# Antibody Fv design against the nucleotide binding protein PINc

Target, PINc from Methanomicrobiaceae: MAPDRNGNPGRIKVIFDANALMIPGQFGVDIFSEIEGVLGSYEPLTLEDVLSELKGISTGKGRDSSAARVGIMLSKRCRVVSGPYSGLTVDDRIISYAEFCGGIVATNDRGLKERLLDKNIDVITLRKQKTFEIIKA

Starting Fv, with VH and VL each numbered sequentially: VH: EVQLLESGGGLVQPGGSLRLSCAASGFTFRSIGDMWVRQAPGKGLEWVSGINNGGSIIVYADSVKGRFTISRDNSKNTLYLQMNSLRAEDTAVYYCAYWIVSDDGYNPIWIWGQGTMVTVSS VL: DIQMTQSPSTLSASVGDRVTITCRASQSIGYDLAWYQQKPGKAPKLLIYKASNLQSGVPSRFSGSGSGTEFTLTISSLQPDDFATYYCQQGYNKPTFGQGTKVEIK

Predicted structure:
Amino acid sequence: MAPDRNGNPGRIKVIFDANALMIPGQFGVDIFSEIEGVLGSYEPLTLEDVLSELKGISTGKGRDSSAARVGIMLSKRCRVVSGPYSGLTVDDRIISYAEFCGGIVATNDRGLKERLLDKNIDVITLRKQKTFEIIKA
Amino acid sequence: EVQLLESGGGLVQPGGSLRLSCAASGFTFRSIGDMWVRQAPGKGLEWVSGINNGGSIIVYADSVKGRFTISRDNSKNTLYLQMNSLRAEDTAVYYCAYWIVSDDGYNPIWIWGQGTMVTVSS
Amino acid sequence: DIQMTQSPSTLSASVGDRVTITCRASQSIGYDLAWYQQKPGKAPKLLIYKASNLQSGVPSRFSGSGSGTEFTLTISSLQPDDFATYYCQQGYNKPTFGQGTKVEIK
């Protein structure tokens, strides 16, 4: 747990990717309250790129589009930050911001989870559609 | 204010090598990601390479992969581009750029250097 | 690689004109498009990021729109400082730039 740039005691930073923000609409789970139950007080963050991804999904039809619209609404509870444009994918940008701020990433994407753990970044994931778990790197 | 200064450009023969440096100075801003972009005389912009702040993610344009190496030294706030096996097609002004974010992330800024000229010619 | 095609390549306009520059991507890039202004001998300057977000310090006469494969940059009332070359750039994957649009005085 690192202090913020101003030296204040830092809350744990949790960065949400697009699939994590879609969980409440997909499974009826309040991801923010569940994570609070695991970590206590924390600072929810997401990237501007994640919002753009959700907006793209939200324009279609079906369950994922409905879950994306819920995810966009829930993102208002997050501090929205920007990632770099230097040839990085959205996943690369999430990893880069987590490294930058010492944050934990909330995601159910298997590929992103594996990359995060390989880079010593802790992951919060939904297990069996009910239980949130911290996977220590 | 953050300022970027490129150096290391010059005239070099085909097959030669150059190392470009991009020194950052200024306030306590931290970049999340950095890149090199080049522009051949009279031509448009071409992205060359990018690197994140920790150096854990590095990407290259296909035209330079295997010949160029991007790196950074955070203790010196300096971004590097090692250019090997240079070709006439690499002749360009090379710009470095840093992606700077505020603590809250709301107002991202690309800060660009002034460019350094690389000429590859016999 | 994703190809970015700008039109027109050159545009002649007068001060006060409404100017529109189009950028077309060879595949969908979502909203991952930036617009830059460049004057001779100078580094590019970011105007618009994520298709429609105005960079801090850029005059409000600049605006961007579009998503997917088609994007526009609009200058609502051209000013003398706006005669320059404009580039679009996709950031979806390995960045690529359009070929540029030179805006000249008529």
């Amino acid at each position: 747990m690192a202090p913020d740039r101003n030296g204040n005691p830092g809350r744990i930073k949790v960065i949400f990717d697009a699939n994590a923000l879609m969980i409440p609409g997909q499974f009826g789970v309040d991801i923010f309250s569940e994570i609070e139950g695991v970590l206590g007080s924390y600072e929810p963050l997401t990237l501007e790129d994640v919002l753009s991804e959700l907006k793209g999904i939200s324009t279609g039809k079906g369950r994922d589009s409905s879950a994306a619209r819920v995810g966009i609404m829930l993102s208002k509870r997050c501090r929205v930050v920007s990632g770099p444009y230097s040839g990085l994918t959205v996943d690369d940008r999430i990893i880069s911001y987590a490294e930058f701020c010492g944050g934990i990433v909330a995601t159910n994407d298997r590929g992103l989870k594996e990359r995060l753990l390989d880079k010593n970044i802790d992951v919060i994931t939904l297990r069996k559609q009910k239980t949130f778990e911290i996977i220590k790197a | 204010e953050v300022q970027l200064l490129e150096s290391g450009g010059g005239l070099v023969q085909p097959g030669g090598s150059l190392r470009l440096s991009c020194a950052a100075s200024g306030f306590t801003f931290r970049s999340i990601g950095d890149m090199w972009v080049r522009q051949a005389p009279g031509k448009g912009l071409e992205w060359v390479s990018g690197i994140n702040n920790g150096g854990s993610i590095i990407v290259y344009a296909d035209s330079v992969k295997g010949r160029f190496t991007i790196s950074r030294d955070n203790s010196k706030n300096t971004l590097y581009l090692q250019m090997n096996s240079l070709r006439a097609e690499d002749t360009a002004v090379y710009y470095c750029a840093y992606w700077i974010v505020s603590d809250d992330g709301y107002n991202p800024i690309w800060i660009w250097g002034q460019g350094t000229m690389v000429t590859v010619s016999s | 690689d994703i190809q970015m095609t700008q039109s027109p390549s050159t545009l002649s306009a007068s001060v006060g004109d409404r100017v529109t520059i189009t950028c077309r991507a060879s595949q969908s890039i979502g909203y991952d498009l930036a617009w830059y202004q460049q004057k001779p001998g100078k580094a590019p300057k970011l105007l618009i990021y994520k298709a429609s977000n105005l960079q801090s310090g850029v005059p409000s006469r600049f605006s961007g729109s579009g998503s997917g494969t088609e994007f526009t940059l609009t200058i609502s009332s051209l000013q003398p400082d706006d005669f320059a070359t404009y580039y679009c750039q996709q950031g979806y994957n390995k960045p690529t730039f359009g070929q540029g649009t030179k805006v000249e005085i008529k």

All structures, and every verdict on whether a replacement strengthened, weakened or preserved binding, were computed rather than measured.

Trial 1. VH G33Y was paired with VL Y49F. VH Gly33, in CDR-H1, had only grazed target Pro84 and Ser86, while framework VL Tyr49 lay against target Tyr85. Against the starting parent, the variant won on predicted affinity and became the new parent. VH Tyr33 contacted target Pro84, Ser86 and Leu88 and hydrogen-bonded to the Ser86 backbone, whereas VL Phe49 held no steady contact. Filling the space beside this target loop probably helped, though neither replacement was tried alone.

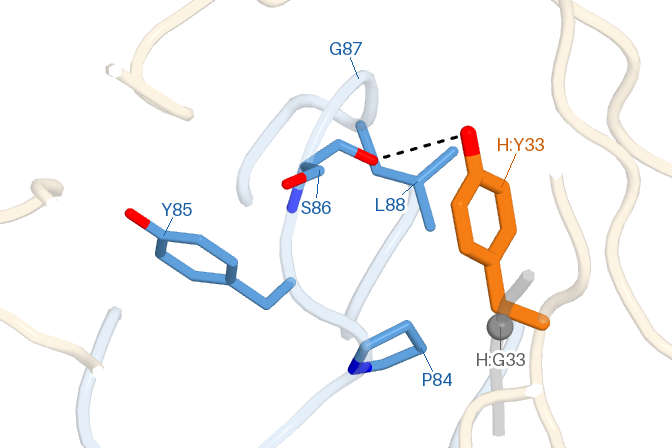
VH G33Y with target residues Pro84 to Leu88, showing the old side chain in gray, the new in orange and the target in blue. Throughout, dashed lines are the polar contacts of just the one model drawn; a bond that most other predictions lack is treated as absent in the text.

Trial 2. VH G105L and VL G91W replaced two CDR3 glycines. The first had brushed target Val81, Ser82 and Tyr97, and the second's backbone hydrogen-bonded to target Arg93. The variant was expected to bind less tightly than the parent and was dropped. VH Leu105 reached target Val81, Tyr97 and Phe100, and VL Trp91 met target Tyr85 and Ser86 while keeping the bond. These added contacts did not explain the loss; either loop may have needed glycine's flexibility.

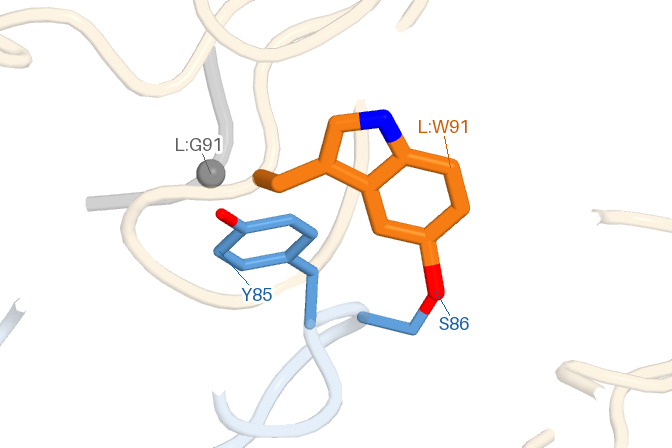
VL G91W with target Tyr85 and Ser86.

Trial 3. VH I32A came with VL G91L. VH Ile32 had nestled among target Pro84, Ser96, Tyr97 and Phe100, and VL Gly91 bonded to target Arg93. Predicted affinity was flagged as sharply down, so the parent stayed. No reliable pose emerged, leaving lost hydrophobic contact and crowding at VL 91 as conjectures.

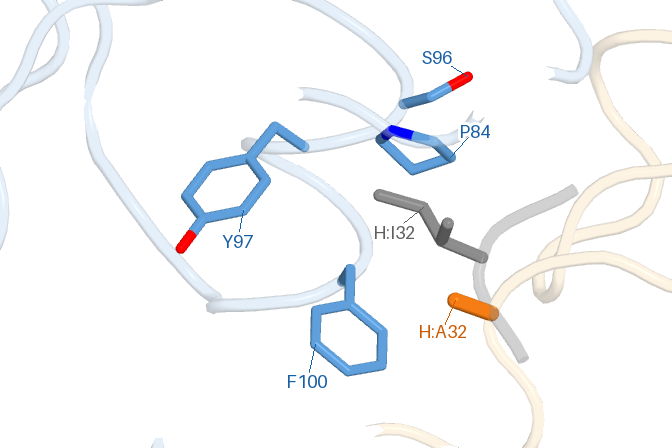
VH I32A with target Pro84, Ser96, Tyr97 and Phe100.

Trial 4. VH R30E/Y106R altered two loops. VH Arg30 had rested on target Phe100 and hydrogen-bonded to its backbone, while VH Tyr106 leaned on target Arg79. On assessment, the binder was predicted to perform like the parent, which was retained. VH Glu30 still touched target Phe100 without the bond, and the backbones of VH Arg106 and Gly105 bonded to target Ser82. The gains and losses may have cancelled.

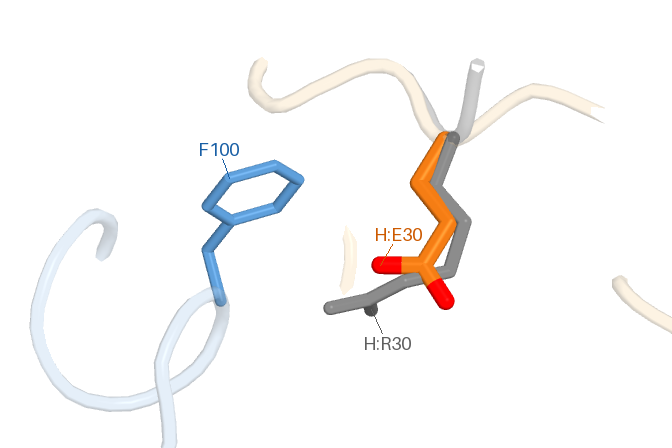
VH R30E with target Phe100.

Trial 5. VH I32L/Y106R replaced the isoleucine touching target Pro84, Ser96, Tyr97 and Phe100 and the tyrosine against target Arg79. The pair seemed to help predicted binding and was carried forward. VH Leu32 sat among target Tyr85, Tyr97 and Phe100, while VH Arg106 only skimmed target Arg79. Leucine, branching farther from the backbone, may have fitted these aromatic rings better, although its effect was not isolated.

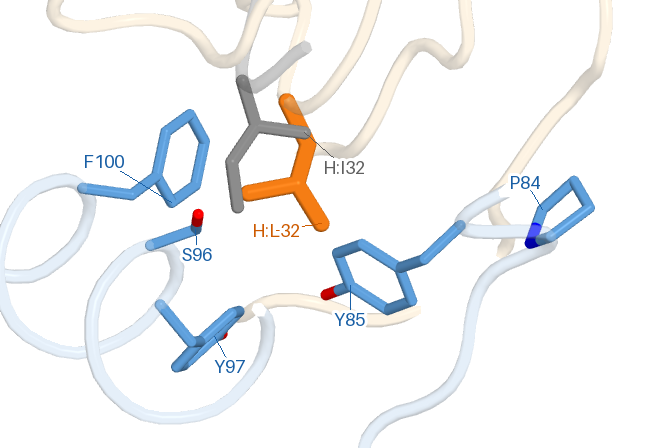
VH I32L with target Pro84, Tyr85, Ser96, Tyr97 and Phe100.

Trial 6. VL F49Y/N93D restored the framework tyrosine and put an acid in CDR-L3. VL Phe49 had scarcely reached target Glu48, and VL Asn93 just brushed target Gly87. Modelled as likely tighter than the parent, this binder succeeded it. Both new residues stayed peripheral, while the VH Ser56 backbone gained a hydrogen bond to target Lys119 and VH Trp110 left target Pro84. The local contacts offered no clear explanation.

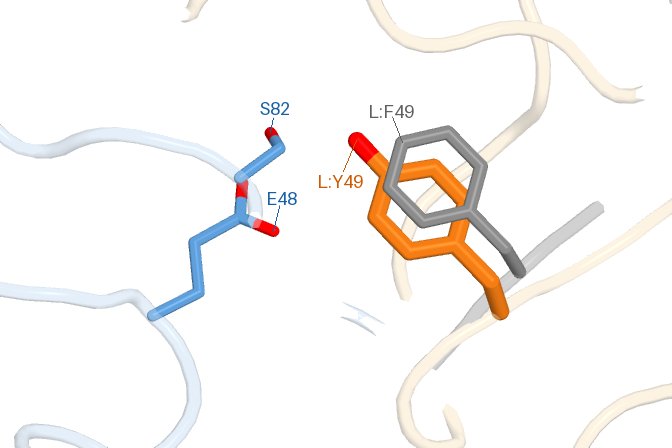
VL F49Y with target Glu48 and Ser82.

Trial 7. VH D103R/D104N removed two CDR-H3 acids. VH Asp103 had grazed target Arg79, while VH Asp104 lay against it and bonded to it through the backbone. Against the parent, the variant lost on predicted affinity and was set aside. Neither new residue kept a lasting target contact, suggesting that an acidic loop better suited the positive Arg79.

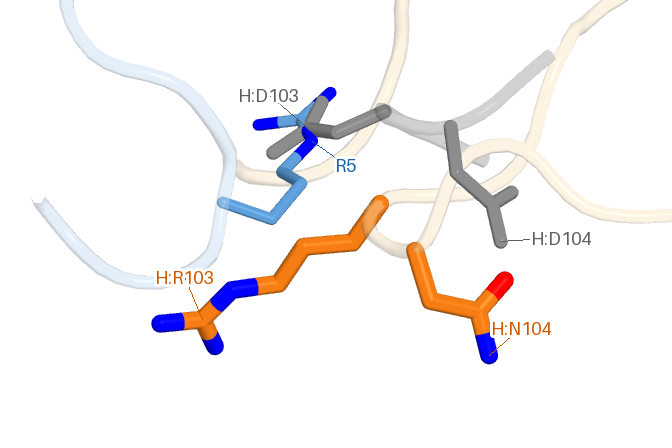
VH D103R/D104N with target Arg5, the old binder laid onto the new pose.

Trial 8. VH L32Y/W99N changed the leucine among target Tyr85, Tyr97 and Phe100 and the CDR-H3 tryptophan covering target Pro84 and Tyr85. The variant was expected to bind far less tightly than the parent and was discarded. VH Tyr32 kept the same three partners, but VH Asn99 retained only target Pro84. Losing the broad indole surface, crowding the aromatic cluster, or both could have been responsible.

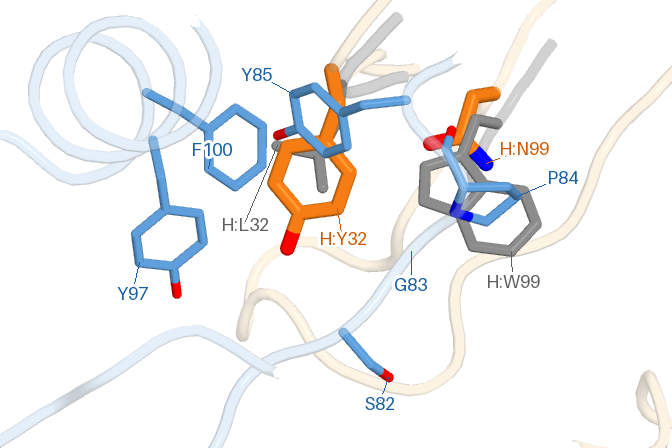
VH L32Y/W99N with target Ser82 to Tyr85, Tyr97 and Phe100.

Trial 9. VH D103Y accompanied VL K50N. VH Asp103 had lightly touched target Arg79. VL Lys50, in CDR-L2, had formed a salt bridge with target Asp49 and contacted Pro84, though near the like-charged Arg93. Computed affinity fell steeply, and the parent stood. VH Tyr103 merely brushed target Met1 and Tyr97, and VL Asn50 hardly reached target Glu48. The lost salt bridge was a plausible cause, though not separable from the VH replacement.

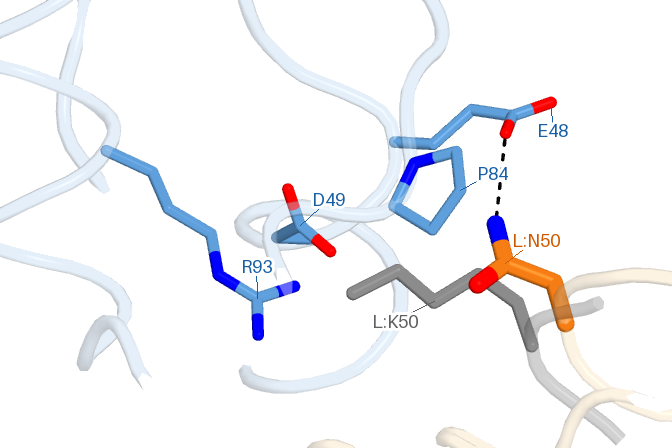
VL K50N with target Glu48, Asp49, Pro84 and Arg93.

Trial 10. VH N52H was combined with VL G91I. VH Asn52, in CDR-H2, had hydrogen-bonded to Ser96 and Glu99 on a target helix, and VL Gly91 to target Arg93. Assessed computationally, the binder greatly underperformed the parent and was not kept. It could not be placed with confidence, so disruption of either site by a larger side chain remained a guess.

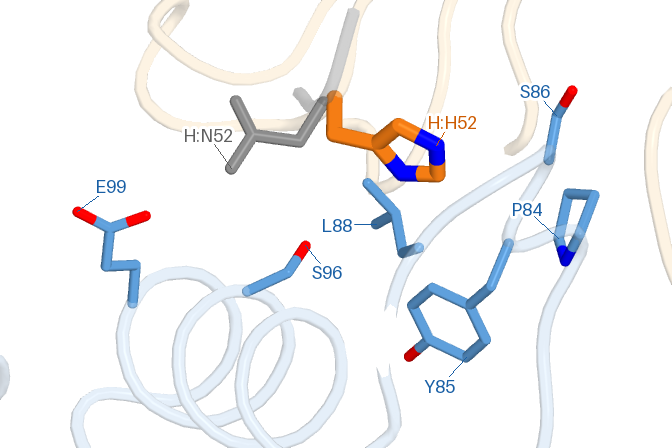
VH N52H with target Pro84, Tyr85, Ser86, Leu88, Ser96 and Glu99.

Trial 11. VH L32I/P108S exchanged the leucine against target Tyr85, Tyr97 and Phe100 and the CDR-H3 proline against target Ser82. The pair seemed to hurt predicted binding badly, and the parent remained. VH Ile32 kept the aromatic partners and added target Ser96, but VH Ser108 only skimmed target Ser82 and Gly83. VH Asn53, Ser56 and Val59 each lost a contact, and VH Arg106 sat near the like-charged target Arg79. Altered branching or lost proline rigidity may have shifted several loops.

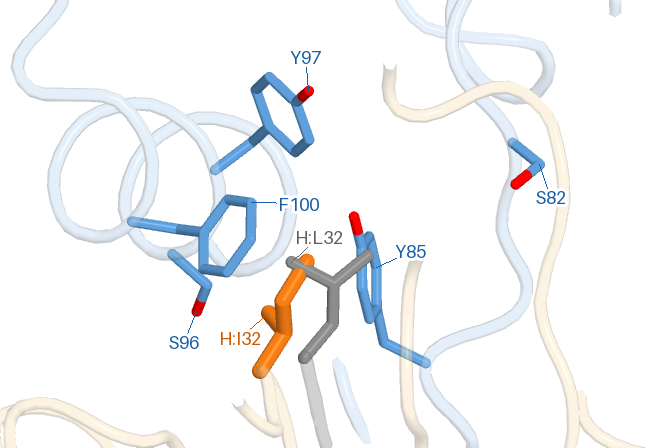
VH L32I with target Ser82, Tyr85, Ser96, Tyr97 and Phe100.

Trial 12. VH N52Y came with VL D93G. VH Asn52 had bonded to target Ser96 and Glu99, while VL Asp93 grazed target Gly87. The binder was modelled as likely much looser than the parent and went no further. VL Gly93 gained a backbone bond to target Gly87. VH Tyr52 gave up both helix bonds and reached target Pro84, Ser86 and Leu88, while VH Tyr33 lost much of its hold on that loop. The two tyrosines may have competed for one surface.

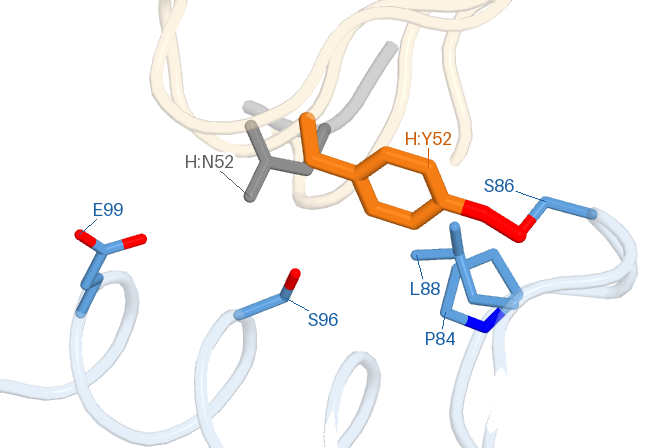
VH N52Y with target Pro84, Ser86, Leu88, Ser96 and Glu99.

Trial 13. VH Y33N/V59W changed two neighbors of target Leu88. VH Tyr33 had also contacted target Tyr85 and Ser86, bonding to the latter's backbone. Against the parent, the variant lost on computed affinity and was dropped. VH Asn33 touched target Pro84 and bonded to the Tyr85 backbone, while VH Trp59 covered target Gly87 and Leu88. The added bulk apparently could not substitute for the tyrosine's fit along the loop.

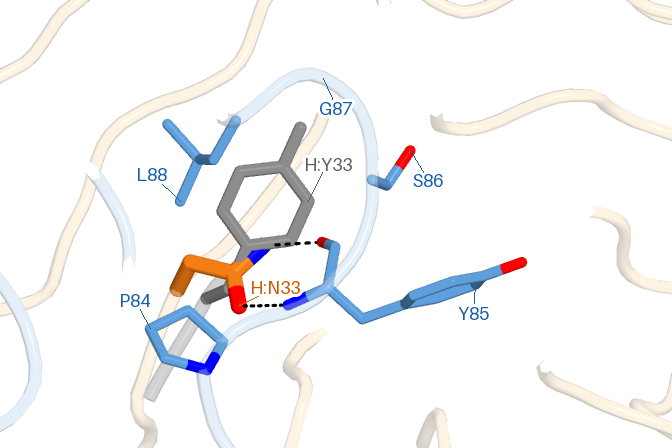
VH Y33N with target residues Pro84 to Leu88.

Trial 14. VH R30P/S56E replaced the arginine bonded to the target Phe100 backbone and the CDR-H2 serine bonded to target Glu99 and, through its backbone, Lys119. The variant was expected to bind less tightly than the parent, which was kept. VH Pro30 still touched target Phe100 and VH Glu56 lay against target Lys119, but those hydrogen bonds were gone. Their loss and repulsion between VH Glu56 and target Glu99 probably contributed.

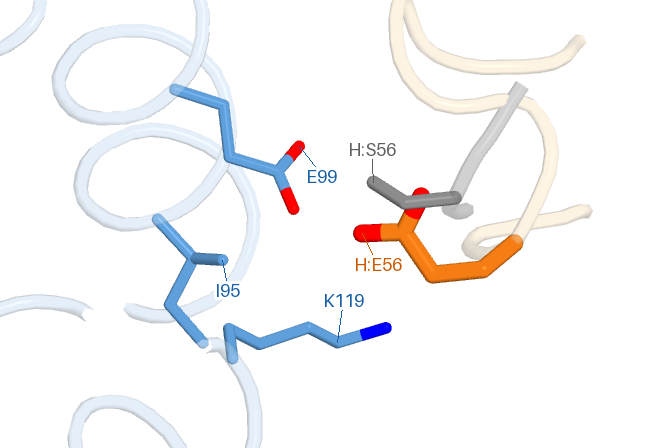
VH S56E with target Ile95, Glu99 and Lys119.

The best design came from trial 6 and carried VH I32L/G33Y/Y106R and VL N93D, with VL Tyr49 restored. It was predicted to bind far better than the start, and its modelled interface was moderately confident.

Final design: VH: EVQLLESGGGLVQPGGSLRLSCAASGFTFRSLYDMWVRQAPGKGLEWVSGINNGGSIIVYADSVKGRFTISRDNSKNTLYLQMNSLRAEDTAVYYCAYWIVSDDGRNPIWIWGQGTMVTVSS VL: DIQMTQSPSTLSASVGDRVTITCRASQSIGYDLAWYQQKPGKAPKLLIYKASNLQSGVPSRFSGSGSGTEFTLTISSLQPDDFATYYCQQGYDKPTFGQGTKVEIK

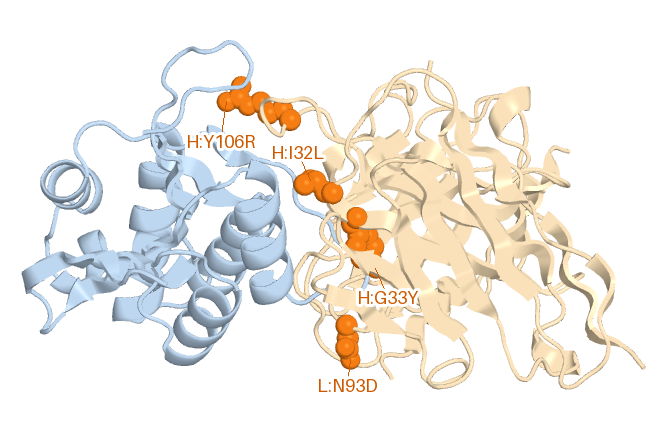
The final complex, with the target pale blue, the binder pale orange and side chains that differ from the start as orange spheres.

The predictions favored a binder spanning the target's Ser82 to Leu88 loop and the adjacent helix. Its hydrophobic center was leucine at VH 32 among the target's aromatic rings, tyrosine at VH 33 along the loop, and tryptophan at VH 99 over target Pro84 and Tyr85. Around these, they favored small hydrogen-bonding residues at VH 52 and 56 facing target Glu99, lysine at VL 50 for target Asp49, acids at VH 103 and 104 near target Arg79, and proline at VH 108.

They disfavored variants with bulk at VL 91, VH 52 or VH 105, an acid at VH 56, or small replacements for the central aromatics, even when new contacts appeared. Because replacements always came in pairs, each single-position preference remained an inference.